Biochemist: The target is a ubiquinone-binding protein from Alphaproteobacteria, possibly a single domain of it: MLMRISSNLKTLYKLMKSRKLSKKMHYSADEMFELVSDVENYPFFVPACKSLEILKKVKKDDIIYIDAIMEVGYGFLNEFFTSHITLNKKKSTIEVINNDGPFQKLNNYWQFTDIADGSEILFEIDFIAKNSFTGKIINIMFERVFSKYIYAFESRAKELYD

The starting minibinder has 94 residues: EEEPEFTREEFLRYVDRAARRMSDDEADRLLRLVRRVLDEGDELLRLALEALYEAYEEVFESDDDEEDIEEFREAMEAWPRIVALFALFEYAAQ

Here is the predicted structure of the unmutated complex.
């Protein structure tokens, strides 16, 4: 049992990664939640996002569920992602799940918390790569680019709320 | 904290070795992708090629391992979607 479990854990460890970022903003948690949850406007301020199509939008209790297809273009590349989005305004959380593409699993989470002069944003991304090559590529890419993502939404908040 | 960068010639030799382990169609797609990135690519695209190179170096332990070749081929097919995903992360504010 231990050797079998250890072997399975080694394989999962090679393929599974989790990253967290926390950043303080000069905007309220509600303001940041509304900005990040407004996925229909991403094509207007996210340069790589060429389009976003809502496939399904359902409100159940106080939670909004959205299925969307995002078209992403960069240089000569053009790719499509299906996102399953859960918006919880009461808890001020956003969850996005992508099951297509190079990932066995890709989840990202946002949580917004009010603080004295604004809010704190927690962003977490978790993924399971489909194989060791893909996992290594993704890990190297994460080391370089992860922190820049949060700054994009800070710049957008400046446009909307200043 | 200075890291050596791959020279264009050194990287192309490496890609040629990997291409010999593939079908003609797959090798052609890889070489065309690599040349396009080297000629037209920016920092993100070049980083993604370096990541592909490093993945090859760290995962391949034998030239004849059919499972490693298949996994590398799958990663090559996934590579454009990986880069596109990270373009969302890096250039959301641009």
């Amino acid at each position: 049992m231990l050797m079998r479990i250890s072997s399975n854990l080694k394989t999962l460890y090679k393929l599974m990664k989790s990253r967290k970022l926390s950043k303080k903003m000069h905007y309220s948690a509600d303001e940041m939640f509304e900005l990040v949850s407004d996925v229909e406007n991403y094509p207007f301020f996210v340069p790589a996002c060429k389009s976003l199509e809502i496939l399904k939008k359902v409100k159940k209790d106080d939670i909004i569920y959205i299925d969307a297809i995002m078209e992403v273009g960069y240089g000569f590349l053009n790719e499509f992602f299906t996102s399953h989005i859960t918006l919880n305004k009461k808890k001020s959380t956003i969850e996005v799940i992508n099951n297509d593409g190079p990932f066995q699993k890709l989840n990202n989470y946002w949580q917004f918390t009010d603080i004295a002069d604004g809010s704190e944003i927690l962003f977490e991304i978790d993924f399971i790569a489909k194989n060791s090559f893909t996992g290594k590529i993704i890990n190297i890419m994460f080391e370089r680019v992860f922190s820049k993502y949060i700054y994009a939404f800070e710049s957008r908040a400046k446009e909307l709320y200043d | 904290e200075e890291e050596p960068e791959f020279t264009r010639e050194e990287f192309l030799r490496y890609v040629d070795r990997a291409a010999r382990r593939m079908s003609d169609d797959e090798a052609d797609r890889l070489l065309r992708l690599v040349r396009r990135v080297l000629d037209e690519g920016d920092e993100l695209l070049r980083l993604a090629l370096e990541a592909l190179y490093e993945a090859y170096e760290e995962v391949f332990e034998s030239d004849d391992d059919e499972e490693d070749i298949e996994e590398f081929r799958e990663a090559m097919e996934a590579w454009p979607r990986i880069v596109a995903l990270f373009a969302l992360f890096e250039y959301a504010a641009q």

How does it sit?

Structural biologist: Every structure and binding effect here comes from prediction rather than laboratory measurement. The binder's fourth helix lays Leu85, Phe86, Leu88 and Phe89 against hydrophobic target residues, including Met70, Phe81, Phe142 and Tyr149. Its third helix follows the target's helix from Phe133 to Arg144, and its second meets the target's Phe76.

Biochemist: Tell me what these binder mutations do to affinity: Glu43 to Arg, Ala55 to Ile, Ala75 to Pro and Tyr91 to Arg.

Structural biologist: They lower predicted affinity sharply, leaving no reliable pose. Both alanines lie against the target's Phe133. Isoleucine may crowd it, while proline, lacking a backbone NH, could disrupt the fourth helix.

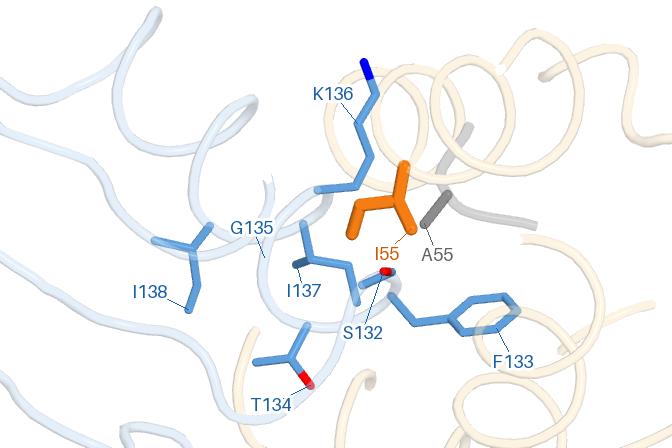
Ala55 to Ile overlaid on the earlier pose near the target's Phe133 and Lys136, with the old side chain gray, the new orange and target residues blue. These views use one predicted model apiece and draw its polar contacts as dashes; only those that persist from model to model count as bonds in the text.

Biochemist: True or false: Val37 to Tyr, Glu43 to Pro, Glu54 to Arg and Val59 to Pro weaken binding.

Structural biologist: True, predicted binding is far weaker, and the placement is uncertain. Two prolines enter the third helix, one displacing a contact with the target's Phe133. Arg54 might also be repelled by the target's Lys136 and Arg144.

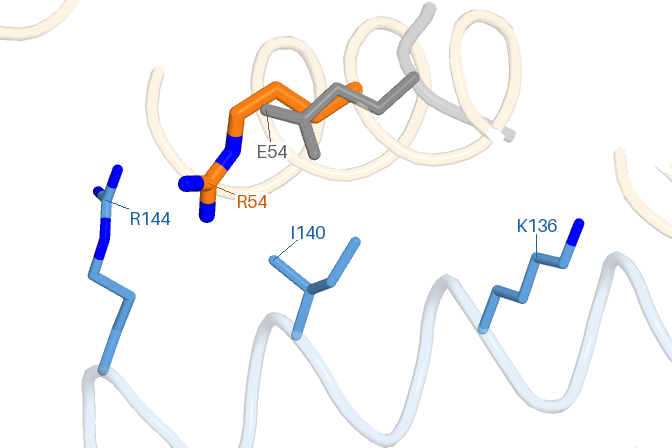
Glu54 to Arg beside the target's Lys136, Ile140 and Arg144.

Biochemist: Suppose we introduce Val37 to Met, Glu58 to Gln, Phe86 to Trp and Leu88 to Trp. What happens?

Structural biologist: Modelled binding drops steeply, with no trustworthy complex. Phe86 and Leu88 already nestle among hydrophobic target residues, so tryptophans may not fit. Neutral Gln58 also cannot keep the salt bridge to the target's Lys136.

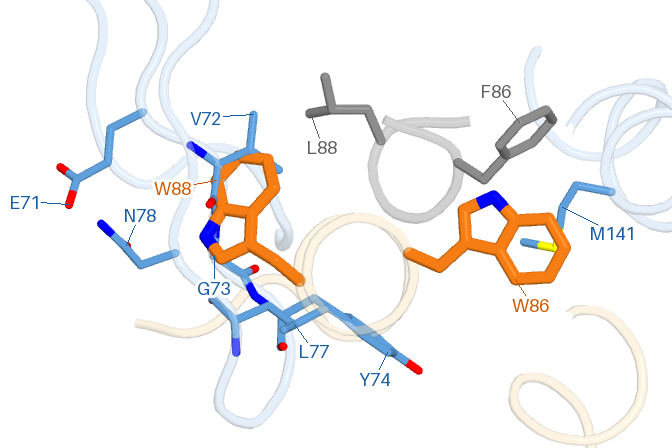
Leu88 to Trp and Phe86 to Trp overlaid on the earlier pose, near the target's Val72, Tyr74 and Met141.

Biochemist: True or false: Leu52 to Val, Glu74 to Asn, Arg81 to Val and Tyr91 to Phe change binding very little.

Structural biologist: False; predicted binding deteriorates badly, and no pose is convincing. Valine cannot reproduce Arg81's salt bridges to the target's Glu79 and Asp100. Both new valines also suit helices less well, though the cause is unresolved.

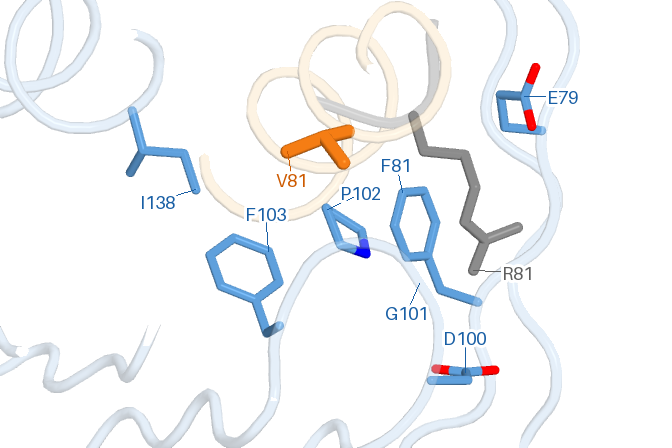
Arg81 to Val overlaid on the earlier pose, near the target's Glu79, Asp100 and Pro102.

Biochemist: What do Val37 to Phe, Leu44 to Phe, Tyr91 to Gln and Ala92 to Ser do to affinity?

Structural biologist: They raise predicted affinity, and this design becomes the incumbent. Phe37 keeps the target's Phe76 and adds Leu77; Phe44 keeps the target's Tyr74 and Met141 and adds Val145. Gln91 shifts from the target's Tyr74 to Lys148, while Ser92 gives up the target's Tyr149 and Ala152. The larger rings plausibly bury more hydrophobic surface, but no mutation is isolated.

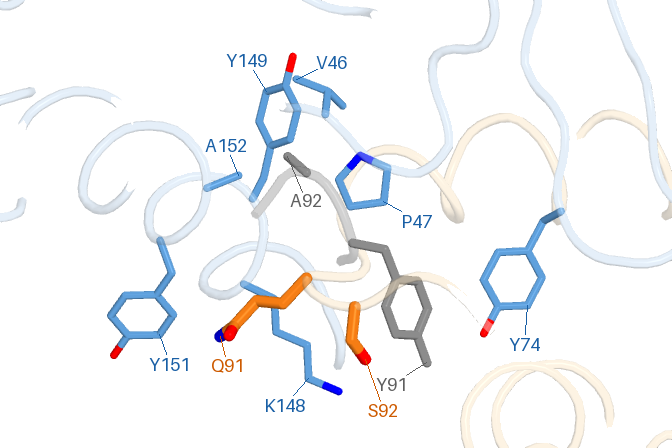
Tyr91 to Gln and Ala92 to Ser near the target's Tyr74, Lys148 and Tyr149.

Biochemist: True or false: Phe37 to Met, Ala55 to Pro, Glu67 to Arg and Ala84 to Pro make a weaker binder.

Structural biologist: True, it is predicted to be much weaker, without a dependable pose. Ala55 touches the target's Phe133, Lys136 and Ile137, and Ala84 the target's Glu79. Prolines there probably distort both main binding helices.

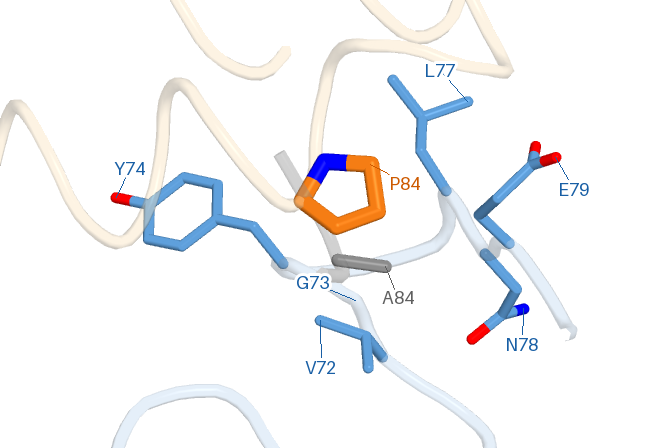
Ala84 to Pro near the target's Val72, Leu77 and Glu79.

Biochemist: Say we bring in Phe60 to His, Ser62 to Thr, Phe89 to Met and Glu90 to Met. What happens?

Structural biologist: Computed binding decreases. His60 loses the target's Phe133. Met89 retains only the target's Ile125, where the ring also reached Phe142, Val145 and Tyr149. Met90 meets the target's Tyr149 but forfeits the salt bridge to Lys148, which the binder's Glu43 takes over. Reduced aromatic packing is a likely cost.

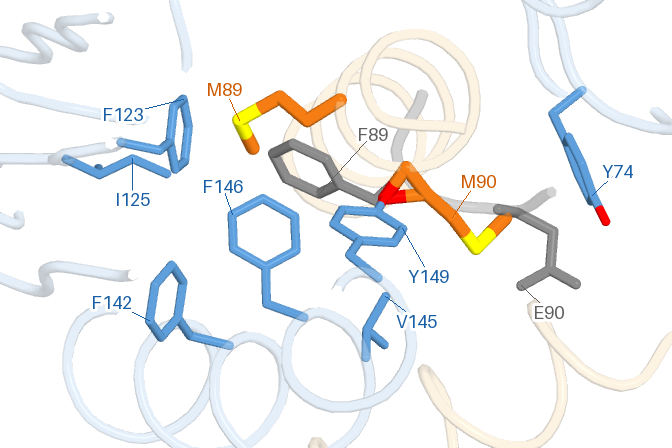
Phe89 to Met and Glu90 to Met among the target's Ile125, Phe142, Val145 and Tyr149.

Biochemist: True or false: against the incumbent, Phe44 to Tyr, Ala75 to Gly and Arg81 to Gln make little difference.

Structural biologist: False; predicted binding improves, giving a new incumbent. Tyr44 holds the target's Tyr74 and Met141 but loses Val145. Gln81 stays against the target's Glu79, Phe81 and Pro102 without arginine's salt bridge or hydrogen bonds. Gly75 only grazes the target's Phe133, perhaps letting the helices settle closer: the binder's Leu47 gains the target's Met141, and its Ile82 the target's Ile137.

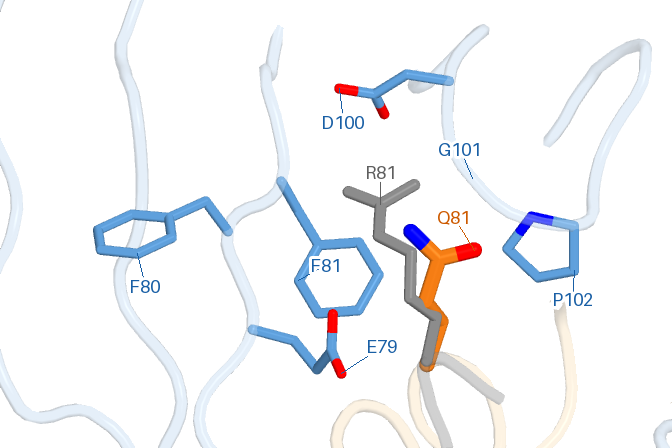
Arg81 to Gln beside the target's Glu79, Phe81 and Pro102.

Biochemist: Tell me how Phe37 to Met, Glu74 to Pro and Ala84 to Asn affect affinity.

Structural biologist: They lower it greatly in the prediction, and the docking becomes unreliable. Pro74 removes the side chain that hydrogen bonds to the target's Asn131 and may bend the helix. Asn84 puts a larger polar group against the target's Glu79.

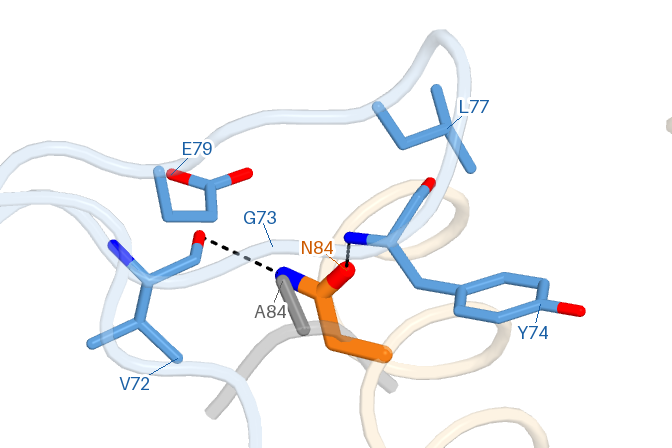
Ala84 to Asn near the target's Val72, Tyr74 and Glu79.

Biochemist: True or false: Arg36 to Gly, Tyr44 to Phe, Ser62 to Glu and Gln81 to Arg weaken binding.

Structural biologist: False; predicted binding barely shifts, so the incumbent stays. Arg81 forms salt bridges with the target's Glu79 and Asp100, and Phe44 regains the target's Val145, but Gly36 nearly lets go of the target's Phe76. Gains and losses may cancel. Still, reverting positions 44 and 81 without a net cost hints that Gly75 matters.

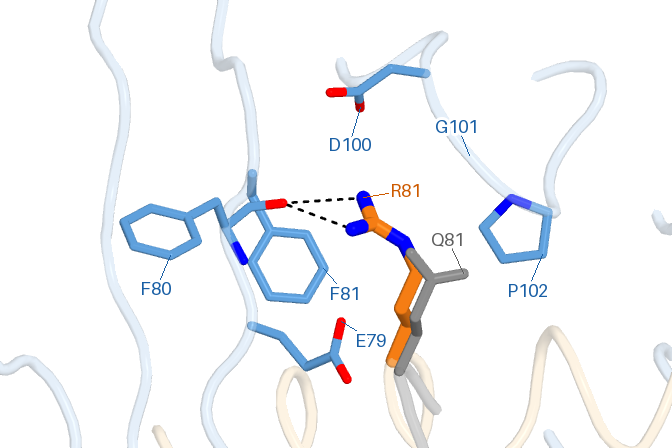
Gln81 to Arg with the target's Glu79, Phe80 and Asp100.

Biochemist: If we introduce Phe37 to Val, Gln81 to Arg and Leu88 to Arg, what happens?

Structural biologist: Binding is expected to decrease. Val37 no longer reaches the target's Leu77. Arg88 brings charge into a hydrophobic patch and loses the target's Ala48, Cys49 and Met70. Those changes probably outweigh Arg81's salt bridge to the target's Glu79.

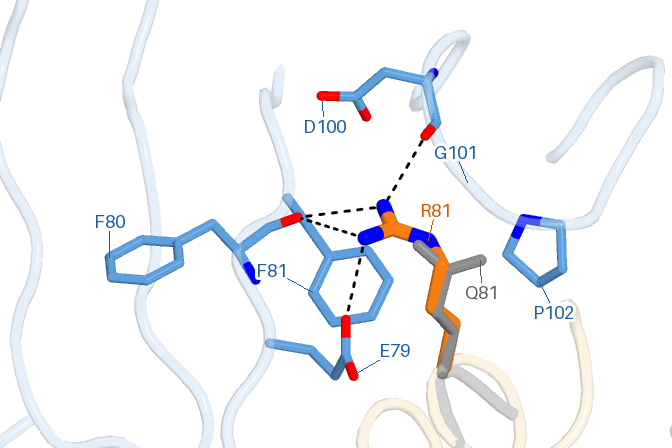
Gln81 to Arg near the target's Glu79, Phe81 and Pro102.

Biochemist: True or false: Glu54 to Ile, Gly75 to Leu, Glu90 to Tyr and Gln91 to Phe hardly alter binding.

Structural biologist: False; modelled binding deteriorates severely. Replacing the glutamates removes salt bridges to the target's Arg144 and Lys148. Phe91 leaves the target's Tyr151 and Ala152 for Pro47 and Tyr74. Leu75 presses on the target's Phe133, Thr134 and Ile137, possibly acting as a wedge, since the binder's Leu52 loses that phenylalanine.

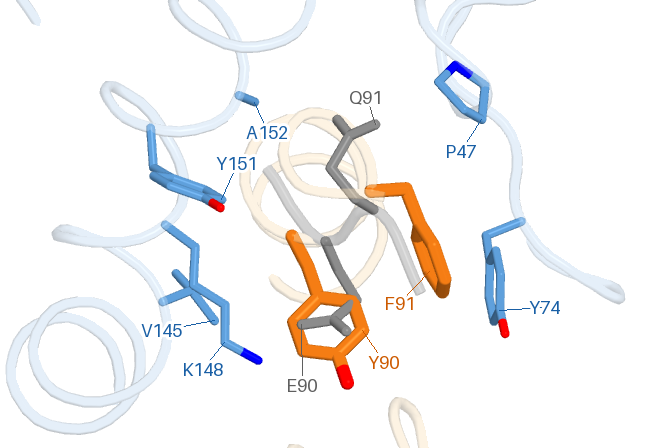
Gln91 to Phe and Glu90 to Tyr near the target's Pro47, Tyr74 and Lys148.

Biochemist: What is the effect on affinity of Phe60 to Tyr, Leu88 to Asp, Gln91 to Arg and Ala93 to Thr?

Structural biologist: A large predicted drop. Tyr60 keeps the target's Phe133, and Arg91 moves to the target's Ala48. Asp88 merely brushes the target's Met70, abandoning the rest of leucine's patch. A short, charged side chain there is the likeliest problem.

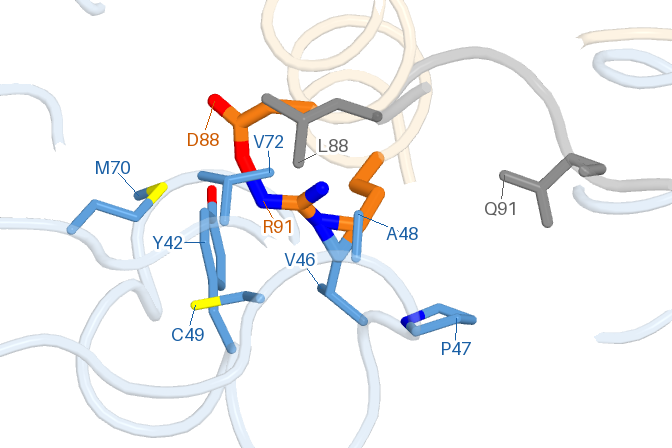
Leu88 to Asp and Gln91 to Arg near the target's Ala48, Met70 and Val72.

Biochemist: True or false: Leu47 to Trp, Ala51 to Trp, Ala55 to Phe and Gln81 to Arg give a weaker binder.

Structural biologist: True, far weaker by prediction. Trp47 adds the target's Ile140, but Trp51 loses the target's Met141 and Phe55 the target's Phe133. Bulky rings where alanines sat probably push the third helix outward, despite Arg81's renewed salt bridge to the target's Glu79.

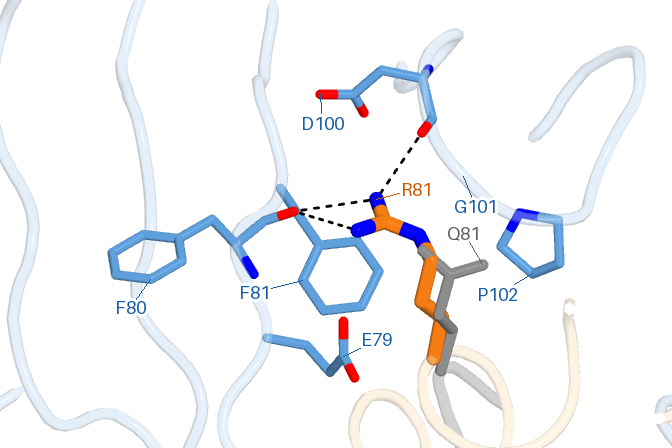
Gln81 to Arg alongside the target's Glu79, Asp100 and Pro102.

Biochemist: Suppose we make Leu52 to Trp, Glu71 to Val and Ile82 to Val. What happens?

Structural biologist: Computed binding falls heavily, and no clear pose emerges. Trp52 may crowd the target's Phe133 and Ile137. Val71 cannot make glutamate's hydrogen bonds to the target's backbone at Ser132 and Phe133, and Val82 offers less surface to the target's Pro102, Ile137 and Ile138.

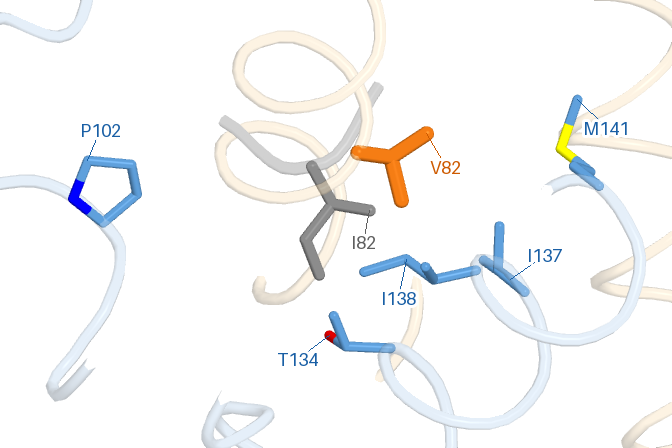
Ile82 to Val among the target's Pro102, Ile137 and Ile138.

Biochemist: True or false: Glu40 to Lys, Glu74 to Lys, Ala87 to Asp and Phe89 to Trp leave binding much the same.

Structural biologist: False; predicted binding is far poorer, with the arrangement in doubt. Asp87 would put charge against the target's Tyr74, and Trp89 may be too large beside the target's Val145 and Tyr149. Lys74 also replaces the hydrogen-bonding partner of the target's Asn131.

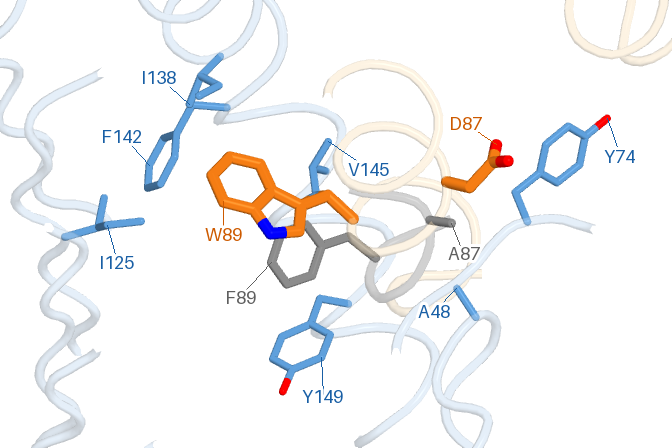
Phe89 to Trp and Ala87 to Asp near the target's Tyr74, Val145 and Tyr149.

Biochemist: Tell me what Ala51 to Val, Glu74 to Asp, Gly75 to Leu and Leu88 to Ile do to affinity.

Structural biologist: They lower predicted affinity substantially. The shorter Asp74 loses its hydrogen bond to the target's Asn131, and Ile88 loses the target's Cys49 and Met70. Val51 and Leu75 may prop the helices apart, as the binder's Leu47, Ala48 and Val51 all lack contact with the target's Met141.

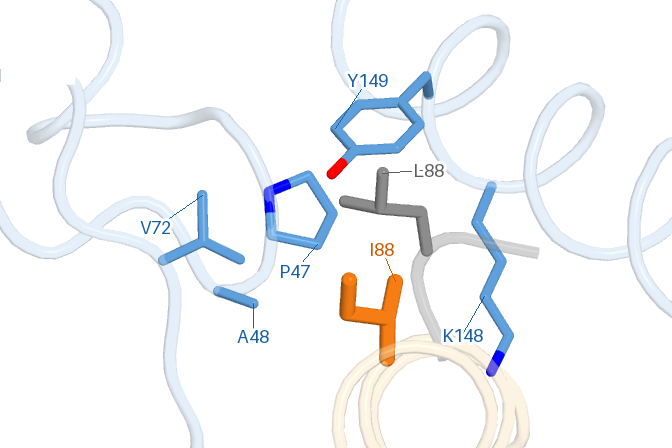
Leu88 to Ile near the target's Ala48 and Val72, with the old binder overlaid on the new pose.

Biochemist: Which design comes out best overall?

Structural biologist: The incumbent carrying Phe37, Tyr44, Gly75, Gln81, Gln91 and Ser92, predicted to bind far better than the start, with a confidently modelled interface: EEEPEFTREEFLRYVDRAARRMSDDEADRLLRLVRRFLDEGDEYLRLALEALYEAYEEVFESDDDEEDIEEFREGMEAWPQIVALFALFEQSAQ

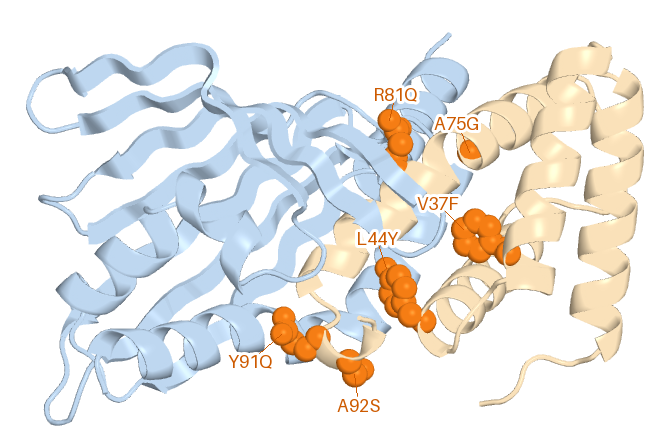
The final complex, with the target pale blue, the binder pale orange and side chains that differ from the start as orange spheres.

Biochemist: So what does this target want?

Structural biologist: The mutations come in groups, so individual preferences are inferences. The predictions favor a hydrophobic fourth helix, with Ile82, Leu85, Phe86, Leu88 and Phe89 covering the target from Met70 and Phe81 across to Phe142 and Tyr149. They favor aromatics at binder position 37, facing the target's Phe76 and Leu77; at 44, facing its Tyr74 and Met141; and at 60, facing its Phe133.

Binder positions 51, 55, 75, 84 and 87 do best small. Glutamates at 54, 58 and 90 complement the target's Arg144, Lys136 and Lys148, while those at 71 and 74 hydrogen bond around its Asn131 to Phe133. Position 81 accommodates glutamine or arginine. The predictions argue against prolines in the binding helices, charge at 87 or 88, and extra bulk where the helices already meet closely.